# Antibody recognition of a DUF2972 domain-containing protein

The target was a DUF2972 domain-containing protein from Campylobacterales.

Target sequence: MDYIQRNNKHENDVLEIFKGDRELCREFKAMLDKELIHIKAHRPDIIASWKYYQEFERICAEEHGIN

Starting antibody Fv, numbered sequentially along each chain: VH: QVQLVQSGAEVKKPGSSVKVSCKASGDNLIFSIFSWVRQAPGQGLEWMGGILHHRGTANYAPKFQDTVTITADKSTNTVYMEMRSLRSEDTAVYYCASVELTLPFIPGLDPWGQGTLVTVSS VL: QSALTQPASVSGSPGQSITISCTGTSSDVGDYDPDSWYQQHPGKAPKLMIFDVSKRPSGVSNRFSGSKSGNTASLTISGLQVEDEADYYCSSSDLSELAFVFGGGTKLTVL

Backbone model:
Amino acid sequence: MDYIQRNNKHENDVLEIFKGDRELCREFKAMLDKELIHIKAHRPDIIASWKYYQEFERICAEEHGIN
Amino acid sequence: QVQLVQSGAEVKKPGSSVKVSCKASGDNLIFSIFSWVRQAPGQGLEWMGGILHHRGTANYAPKFQDTVTITADKSTNTVYMEMRSLRSEDTAVYYCASVELTLPFIPGLDPWGQGTLVTVSS
Amino acid sequence: QSALTQPASVSGSPGQSITISCTGTSSDVGDYDPDSWYQQHPGKAPKLMIFDVSKRPSGVSNRFSGSKSGNTASLTISGLQVEDEADYYCSSSDLSELAFVFGGGTKLTVL
Repeated sequence: MDYIQRNNKHENDVLEIFKGDRELCREFKAMLDKELIHIKAHRPDIIASWKYYQEFERICAEEHGIN
Repeated sequence: QVQLVQSGAEVKKPGSSVKVSCKASGDNLIFSIFSWVRQAPGQGLEWMGGILHHRGTANYAPKFQDTVTITADKSTNTVYMEMRSLRSEDTAVYYCASVELTLPFIPGLDPWGQGTLVTVSS
Repeated sequence: QSALTQPASVSGSPGQSITISCTGTSSDVGDYDPDSWYQQHPGKAPKLMIFDVSKRPSGVSNRFSGSKSGNTASLTISGLQVEDEADYYCSSSDLSELAFVFGGGTKLTVL
């Protein structure tokens, strides 16, 4: 399995866990929001290009109603 | 730093059960997956099963599906592994180990408990 | 039969570099793609040395490096030291199944 295939598989596997668990998703988002404060403030371009984080945020909002 | 402290060594007779505990020191286990891994004398590492501590949802390797039960007690930050119908070939060191769900990197098992020797003999 | 194949033993002299290989196999129960390495000294619990193919946990010497080509992962230890003598296990994880799979292990002897 090449690097792209391996990375996509792991990312999808973790995202499936979050789709199935609203409380886990809420707690993970709270942790990430806290840890990413500096990056969001000073390097929003890193956040915007991080497709995995964007999909996680979409799952939180769309599957679980979490802002 | 999370540390895992396991219960003490056990000597059991064939046909009996054993329940090994693994207590996590530290905060915030909501993202933690715990695994049980055994190692028979002179042998390699064998994954038995794992549990997502927050939900208490467990999954097992097929070999252990019928004889092993993994549970979590959130109030004490403890994970248990119970093995039933013990046989002499179940003599091994039983380790607990943990991993946190993370992105984007694939995590490895860190930390490990000190191991619990279970000896099954007549 | 292990889903992750490692050599049973390797050896090297102090100061040399050695490489331990781990090849994943396909099986009826799934594909195995090695992603991590563990060191185990006698009587001790395993210690995570490499995760995500090539990353080191804090506190692991940069003499240990991981790489992968196809479905074969490699652990390279440079500047070999006597204390590197141990058993080494590769592993593959599937967190959606809460699962880890280990190779059969490689005994490293430092001569």

All structures and effects described here came from comparing computed predictions, and none was measured.

## Variant 1

Heavy-chain isoleucine 30 to leucine and leucine 101 to aspartate, introduced into the starting design, gave a weaker predicted binder. Ile30, in CDR-H1, had rested against target Glu27, and Leu101, in CDR-H3, against target Ile17. The variant could not be placed reliably on the target. A carboxylate would be a poor partner for isoleucine, although the two mutations were not separated. The starting design remained the current lead.

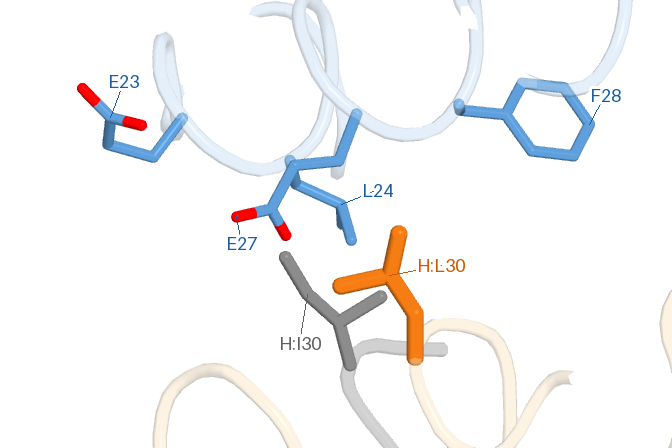
Heavy-chain isoleucine 30 (gray, old) to leucine (orange, new), with target Glu23, Leu24, Glu27 and Phe28 in blue. The close-ups each come from a single predicted structure, whose polar contacts are dashed; only those that persist from model to model count as bonds in the text.

## Variant 2

With heavy-chain phenylalanine 31 to leucine and leucine 52 to asparagine, the predicted interaction suffered. Phe31, in CDR-H1, had covered a largely nonpolar helical patch formed by target Leu24, Glu27, Phe28 and Met31, while Leu52, in CDR-H2, had grazed target Asp21 and Leu24. No dependable binding geometry emerged, perhaps because both mutations withdrew hydrophobic surface around this patch.

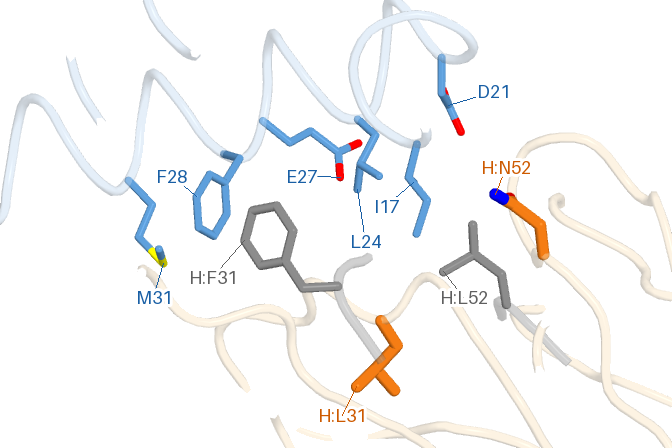
Heavy-chain phenylalanine 31 to leucine and leucine 52 to asparagine, with target Ile17, Asp21, Leu24, Glu27, Phe28 and Met31.

## Variant 3

The variant carrying heavy-chain arginine 55 to isoleucine and light-chain aspartate 94 to glutamate was expected to bind less tightly than the current lead. Arg55, in CDR-H2, had formed a salt bridge with Asp21 in a target loop. Asp94, in CDR-L3, had paired with target Lys9 while lying near the like charge of target Asp13. The new complex was uncertain, but isoleucine could not have kept the first bridge, whereas glutamate retained the charge needed for the second.

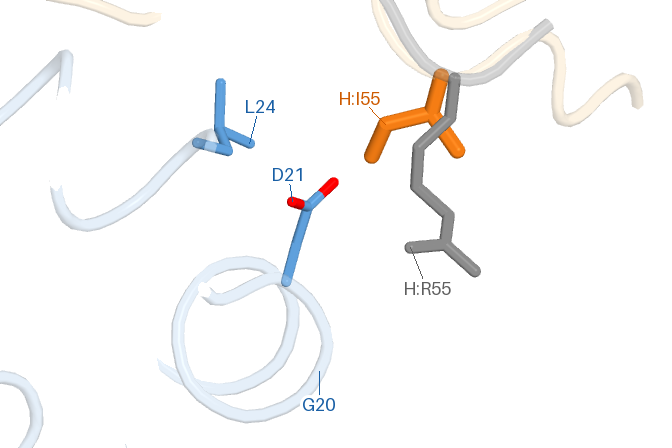
Heavy-chain arginine 55 to isoleucine, superimposed on the earlier pose, with target Gly20, Asp21 and Leu24.

## Variant 4

Once heavy-chain leucine 52 to phenylalanine and isoleucine 106 to asparagine were introduced, predicted binding became neither appreciably tighter nor weaker. Phe52 reached target Ile17 and Leu24, but Asn106, in CDR-H3, gave up isoleucine's contacts with target Arg6 and His10.

The antibody shifted, bringing CDR-H3 against target Met31, Leu32 and Trp50 while losing packing on target Val14 and Asp13 and a hydrogen bond to target His10. Gains and losses apparently balanced, and neither mutation was kept.

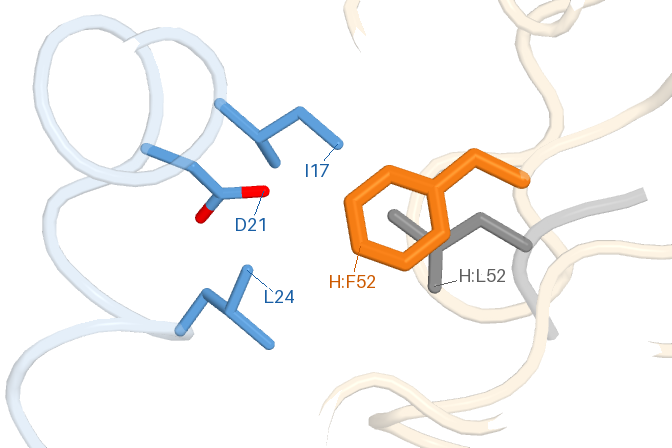
Heavy-chain leucine 52 to phenylalanine, with target Ile17, Asp21 and Leu24.

## Variant 5

A variant with heavy-chain arginine 55 to aspartate and isoleucine 106 to threonine was built from the current lead and was predicted to be the weaker binder. Its position on the target was unresolved. Charge reversal probably turned attraction to target Asp21 into repulsion, and the smaller threonine may have covered target Arg6 and His10 less well.

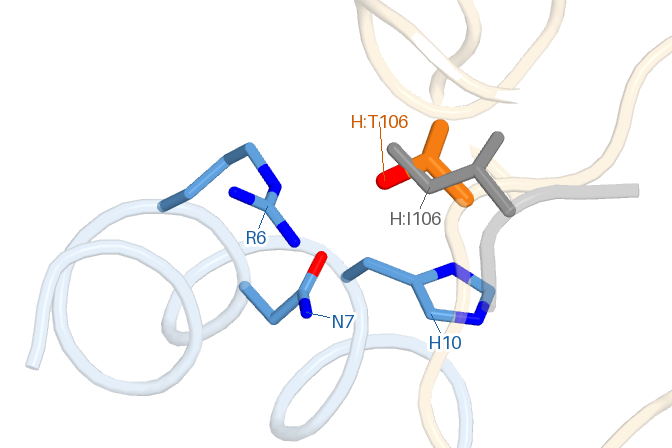
Heavy-chain isoleucine 106 to threonine, with target Arg6, Asn7 and His10.

## Variant 6

Following heavy-chain phenylalanine 31 to aspartate and light-chain aspartate 33 to serine, the modelled interaction deteriorated. No trustworthy pose was found. Asp33, in CDR-L1, had only brushed target Met1 and Arg6, so suspicion fell mainly on the heavy-chain mutation, which would put a negative charge against the nonpolar patch and beside target Glu27.

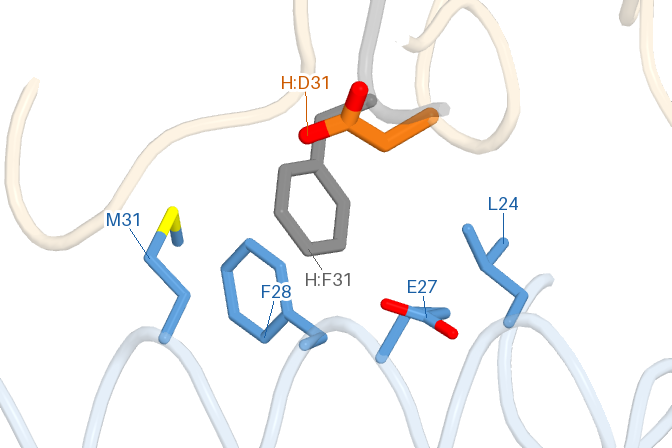
Heavy-chain phenylalanine 31 to aspartate, with target Leu24, Glu27, Phe28 and Met31.

## Variant 7

The heavy-chain arginine 55 to proline variant was expected to hold the target less tightly than the current lead. It had no well-defined binding mode. Proline removed the charge that had paired with target Asp21, but it also restricts the backbone, so distortion of CDR-H2 could have contributed.

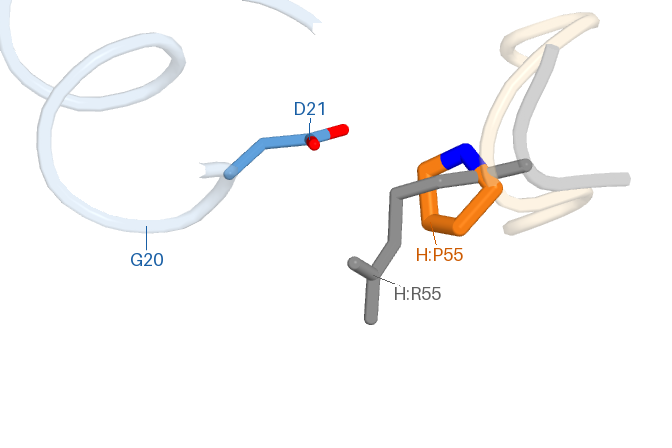
Heavy-chain arginine 55 to proline, with target Gly20 and Asp21.

## Variant 8

Once heavy-chain phenylalanine 31 to proline was introduced, the antibody became a weaker binder in the predictions. Its contacts could not be assigned with confidence. Proline's small ring was unlikely to span the target helix from Leu24 to Met31 as phenylalanine had, and it may also have reshaped CDR-H1. The starting design was still the current lead.

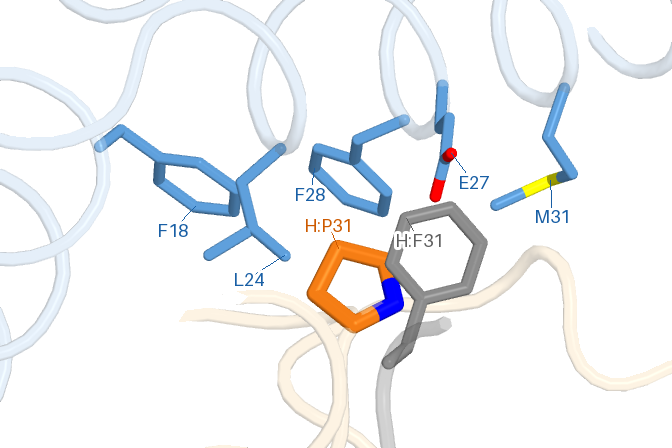
Heavy-chain phenylalanine 31 to proline, with target Phe18, Leu24, Glu27, Phe28 and Met31.

## Variant 9

Light-chain aspartate 94 to arginine and leucine 98 to phenylalanine, both in CDR-L3, were built into the current lead and gave the stronger predicted binder. Phe98 lightly touched target Ile17, where leucine had made no persistent contact, and heavy-chain Leu101 gained packing against target Leu24. Arg94, however, replaced the salt bridge to target Lys9 with an approach between like charges. The added nonpolar contact may have outweighed that cost, although neither mutation was tested alone. This variant became the current lead.

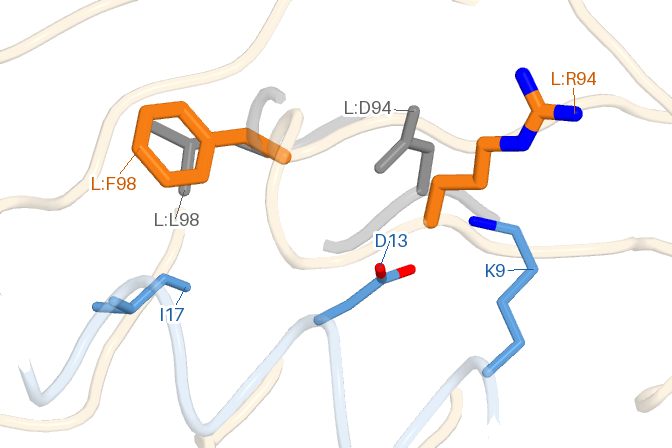
Light-chain aspartate 94 to arginine and leucine 98 to phenylalanine, with target Lys9, Asp13 and Ile17.

## Variant 10

With heavy-chain histidine 53 to phenylalanine and light-chain arginine 94 to glutamine, the computed interaction benefited. Neutral Gln94 skimmed target Lys9, plausibly relieving repulsion. Position 53, in CDR-H2, had no lasting contact with the target before or after, so any contribution from it was presumably indirect. Both mutations were carried forward.

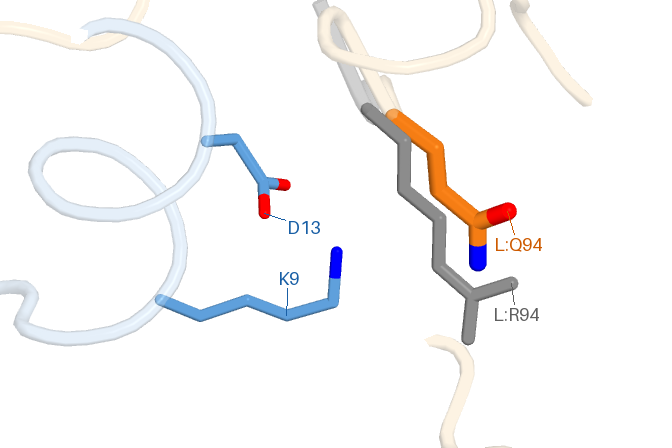
Light-chain arginine 94 to glutamine, with target Lys9 and Asp13.

## Variant 11

The variant combining heavy-chain arginine 55 to lysine and leucine 103 to isoleucine was expected to bind less tightly than the current lead. Lys55 exchanged arginine's packing against target Asp21 for a hydrogen bond to the backbone of target Gly20. In CDR-H3, Ile103 stayed on target Phe28 but traded target Glu11 and Val14 for Leu32 and Tyr52, and heavy-chain Thr102 lost its backbone hydrogen bond to target His10. Since charge and hydrophobicity were conserved, side-chain shape probably mattered at one or both sites.

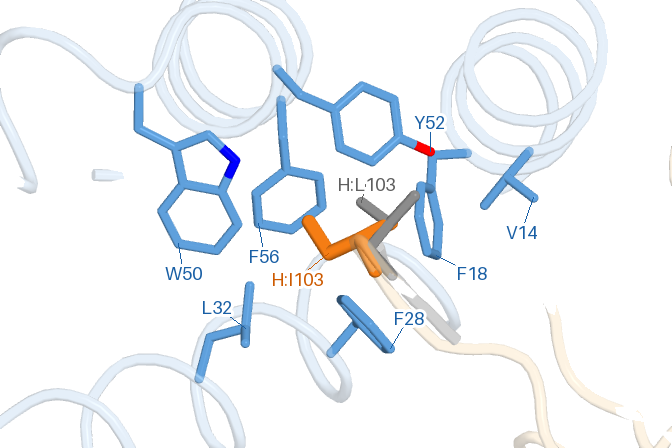
Heavy-chain leucine 103 to isoleucine, with target Val14, Phe28, Leu32, Trp50 and Tyr52 among the residues drawn.

## Variant 12

After heavy-chain arginine 55 to serine and isoleucine 106 to threonine, the antibody became a weaker predicted binder. Ser55 scarcely reached target Asp21, and Thr106 kept contact with target His10 but lost target Asn7. Heavy-chain Ile30 also left target Glu23. New packing of heavy-chain His54 on target Leu24 and a backbone hydrogen bond from light-chain Leu95 to target Asp13 apparently failed to compensate for the shorter side chains.

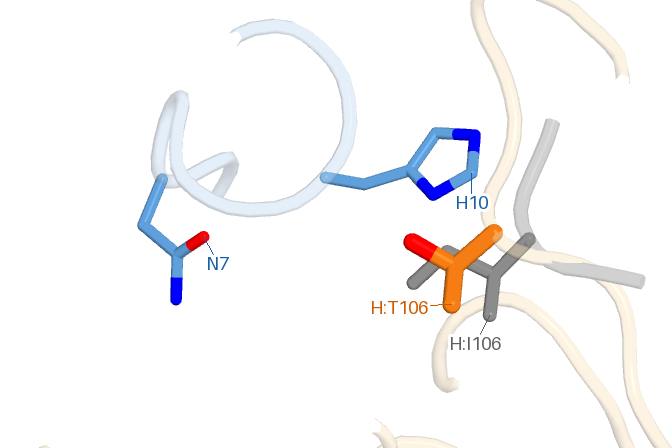
Heavy-chain isoleucine 106 to threonine, with target Asn7 and His10.

## Variant 13

Built from the current lead, the variant with heavy-chain phenylalanine 31 to leucine and phenylalanine 105 to isoleucine had about the same predicted affinity. Leu31 preserved the packing on target Leu24, Glu27, Phe28 and Met31. Ile105, in CDR-H3, retained a backbone hydrogen bond to target His10. Elsewhere in the heavy chain, Asn28 gained a hydrogen bond to target Glu27, Arg55 gained one to the backbone of target Ile17, and Leu103 met target Trp50.

Neither aromatic ring seemed essential. This cast suspicion on the asparagine in variant 2, although that variant had a different background. The current lead was retained.

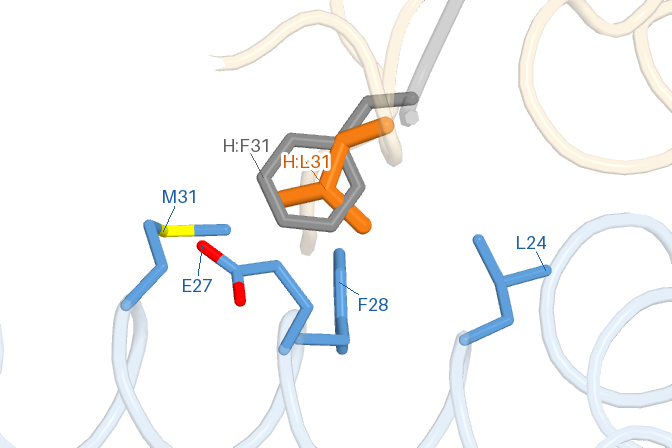
Heavy-chain phenylalanine 31 to leucine, with target Leu24, Glu27, Phe28 and Met31.

## Variant 14

With heavy-chain arginine 55 to serine and leucine 103 to arginine, the predicted interaction suffered. Leu103 had nestled against target Glu11, Val14 and Phe28, whereas Arg103 merely brushed target His10, as might be expected of a charge excluded from a mostly nonpolar site. Heavy-chain Thr102 lost its backbone hydrogen bond to that histidine. Ser55 made only marginal contact with target Asp21 and may have shared responsibility.

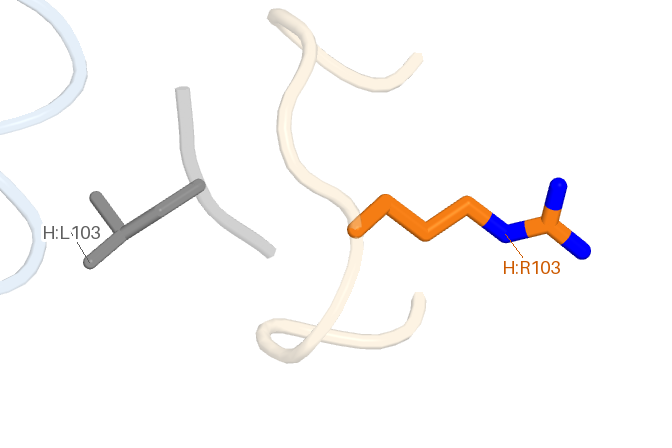
Heavy-chain leucine 103 to arginine, with the earlier antibody superimposed on the new pose and no target residue near enough to draw.

## Variant 15

The variant with heavy-chain glutamate 100 to serine and light-chain glutamine 94 to arginine was expected to bind more tightly than the current lead. Neither residue at position 100, in CDR-H3, steadily touched the target, but the pose shifted, and Arg94 grazed target Asp13 where glutamine had grazed target Lys9. Heavy-chain Phe105 settled against target His10 and Val14, and heavy-chain Leu103 exchanged target Glu11 for Trp50. Heavy-chain Ile30 left target Glu23, and heavy-chain Thr102 lost its bond to target His10.

Arginine may have suited its new acidic neighbor, and removing glutamate may have helped CDR-H3 repack, but the contacts did not distinguish these explanations. Both mutations entered the current lead.

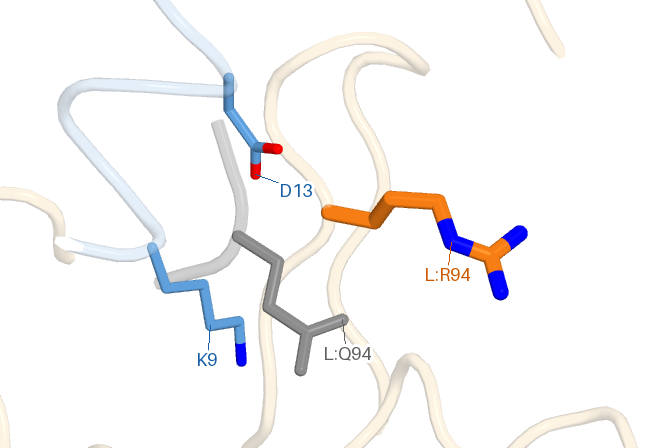
Light-chain glutamine 94 to arginine, with target Lys9 and Asp13.

## Variant 16

Once heavy-chain isoleucine 30 to histidine and histidine 54 to asparagine were introduced, modelled binding was essentially unchanged. His30 replaced packing on target Glu27 with a hydrogen bond. In CDR-H2, His54 had hydrogen-bonded to target Asp21 and leaned on target Glu23, whereas Asn54 bonded to target Glu27 and leaned on target Leu24. Heavy-chain Arg55 gained packing on target Asp21 and Leu24, while heavy-chain Leu101 lost target Ile17. The exchange appeared roughly even, and the mutations were not kept.

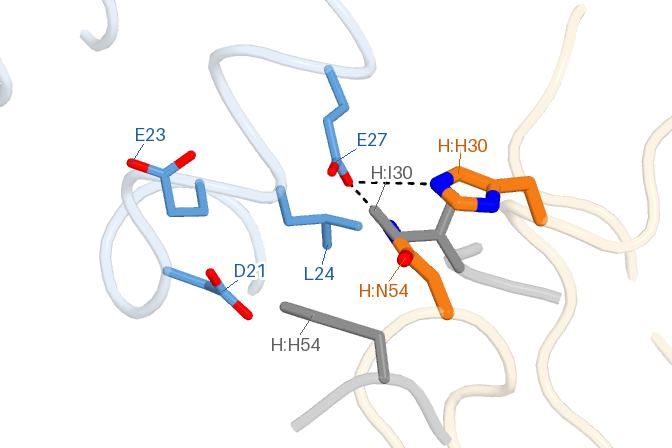
Heavy-chain histidine 54 to asparagine and isoleucine 30 to histidine, with target Asp21, Glu23, Leu24 and Glu27.

## Variant 17

The heavy-chain phenylalanine 105 to leucine variant was built from the current lead and was predicted to be the stronger binder. Leu105 kept the packing on target His10 and Val14 and extended it to target Glu11. Heavy-chain Leu101 also reached target Val14, although light-chain Ser92 lost a hydrogen bond to target Lys9. The gain belonged to this single mutation, probably because leucine fitted the helical surface more closely than a rigid ring. It was retained.

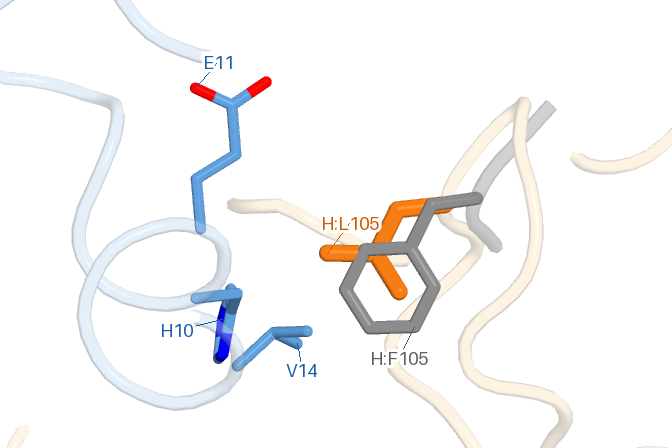
Heavy-chain phenylalanine 105 to leucine, with target His10, Glu11 and Val14.

## The resulting design and what the predictions favored

Variant 17 was the best design overall, with a confidently modelled interface and predicted binding far better than at the start. It carried heavy-chain Phe53, Ser100 and Leu105 and light-chain Arg94 and Phe98.

Final sequence: VH: QVQLVQSGAEVKKPGSSVKVSCKASGDNLIFSIFSWVRQAPGQGLEWMGGILFHRGTANYAPKFQDTVTITADKSTNTVYMEMRSLRSEDTAVYYCASVSLTLPLIPGLDPWGQGTLVTVSS VL: QSALTQPASVSGSPGQSITISCTGTSSDVGDYDPDSWYQQHPGKAPKLMIFDVSKRPSGVSNRFSGSKSGNTASLTISGLQVEDEADYYCSSSRLSEFAFVFGGGTKLTVL

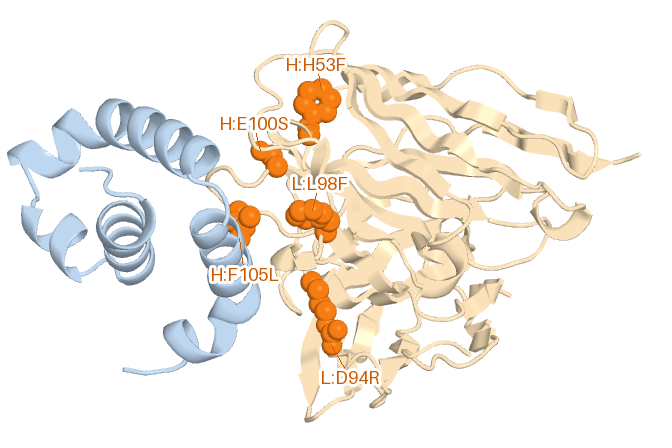
The final complex, with the target pale blue, the antibody pale orange and side chains that differ from the start as orange spheres.

The predictions favored a hydrophobic heavy-chain surface against the target's helices. Phe31 covered target Leu24, Glu27 and Phe28, and leucine appeared tolerable in its place. In CDR-H3, Leu101 met target Val14 and Ile17, Leu103 met target Phe28, Trp50 and Tyr52, and Leu105, preferred to phenylalanine, met target His10, Glu11 and Val14.

Around this core, the favored contacts were largely polar. Heavy-chain His54 hydrogen-bonded to target Asp21, and heavy-chain Arg55 to the backbone of target Gly20. In the light chain, Asp35 paired with target Lys9, Asp52 bonded to target His10, and the backbones of Ser93 and Leu95 engaged target Lys9 and Asp13, while Phe98 added packing on target Ile17. The preference at light-chain position 94 remained unsettled, as did the separate contributions of heavy-chain Phe53 and Ser100.

The predictions argued against proline at heavy-chain positions 31 and 55 and, on the evidence of paired mutations, against charge at heavy-chain positions 31, 101 and 103. Every variant lacking heavy-chain Arg55 fared worse, even with lysine in its place, although only proline was tested alone. Overall, they favored keeping that arginine at the edge of an uncharged, closely fitted core.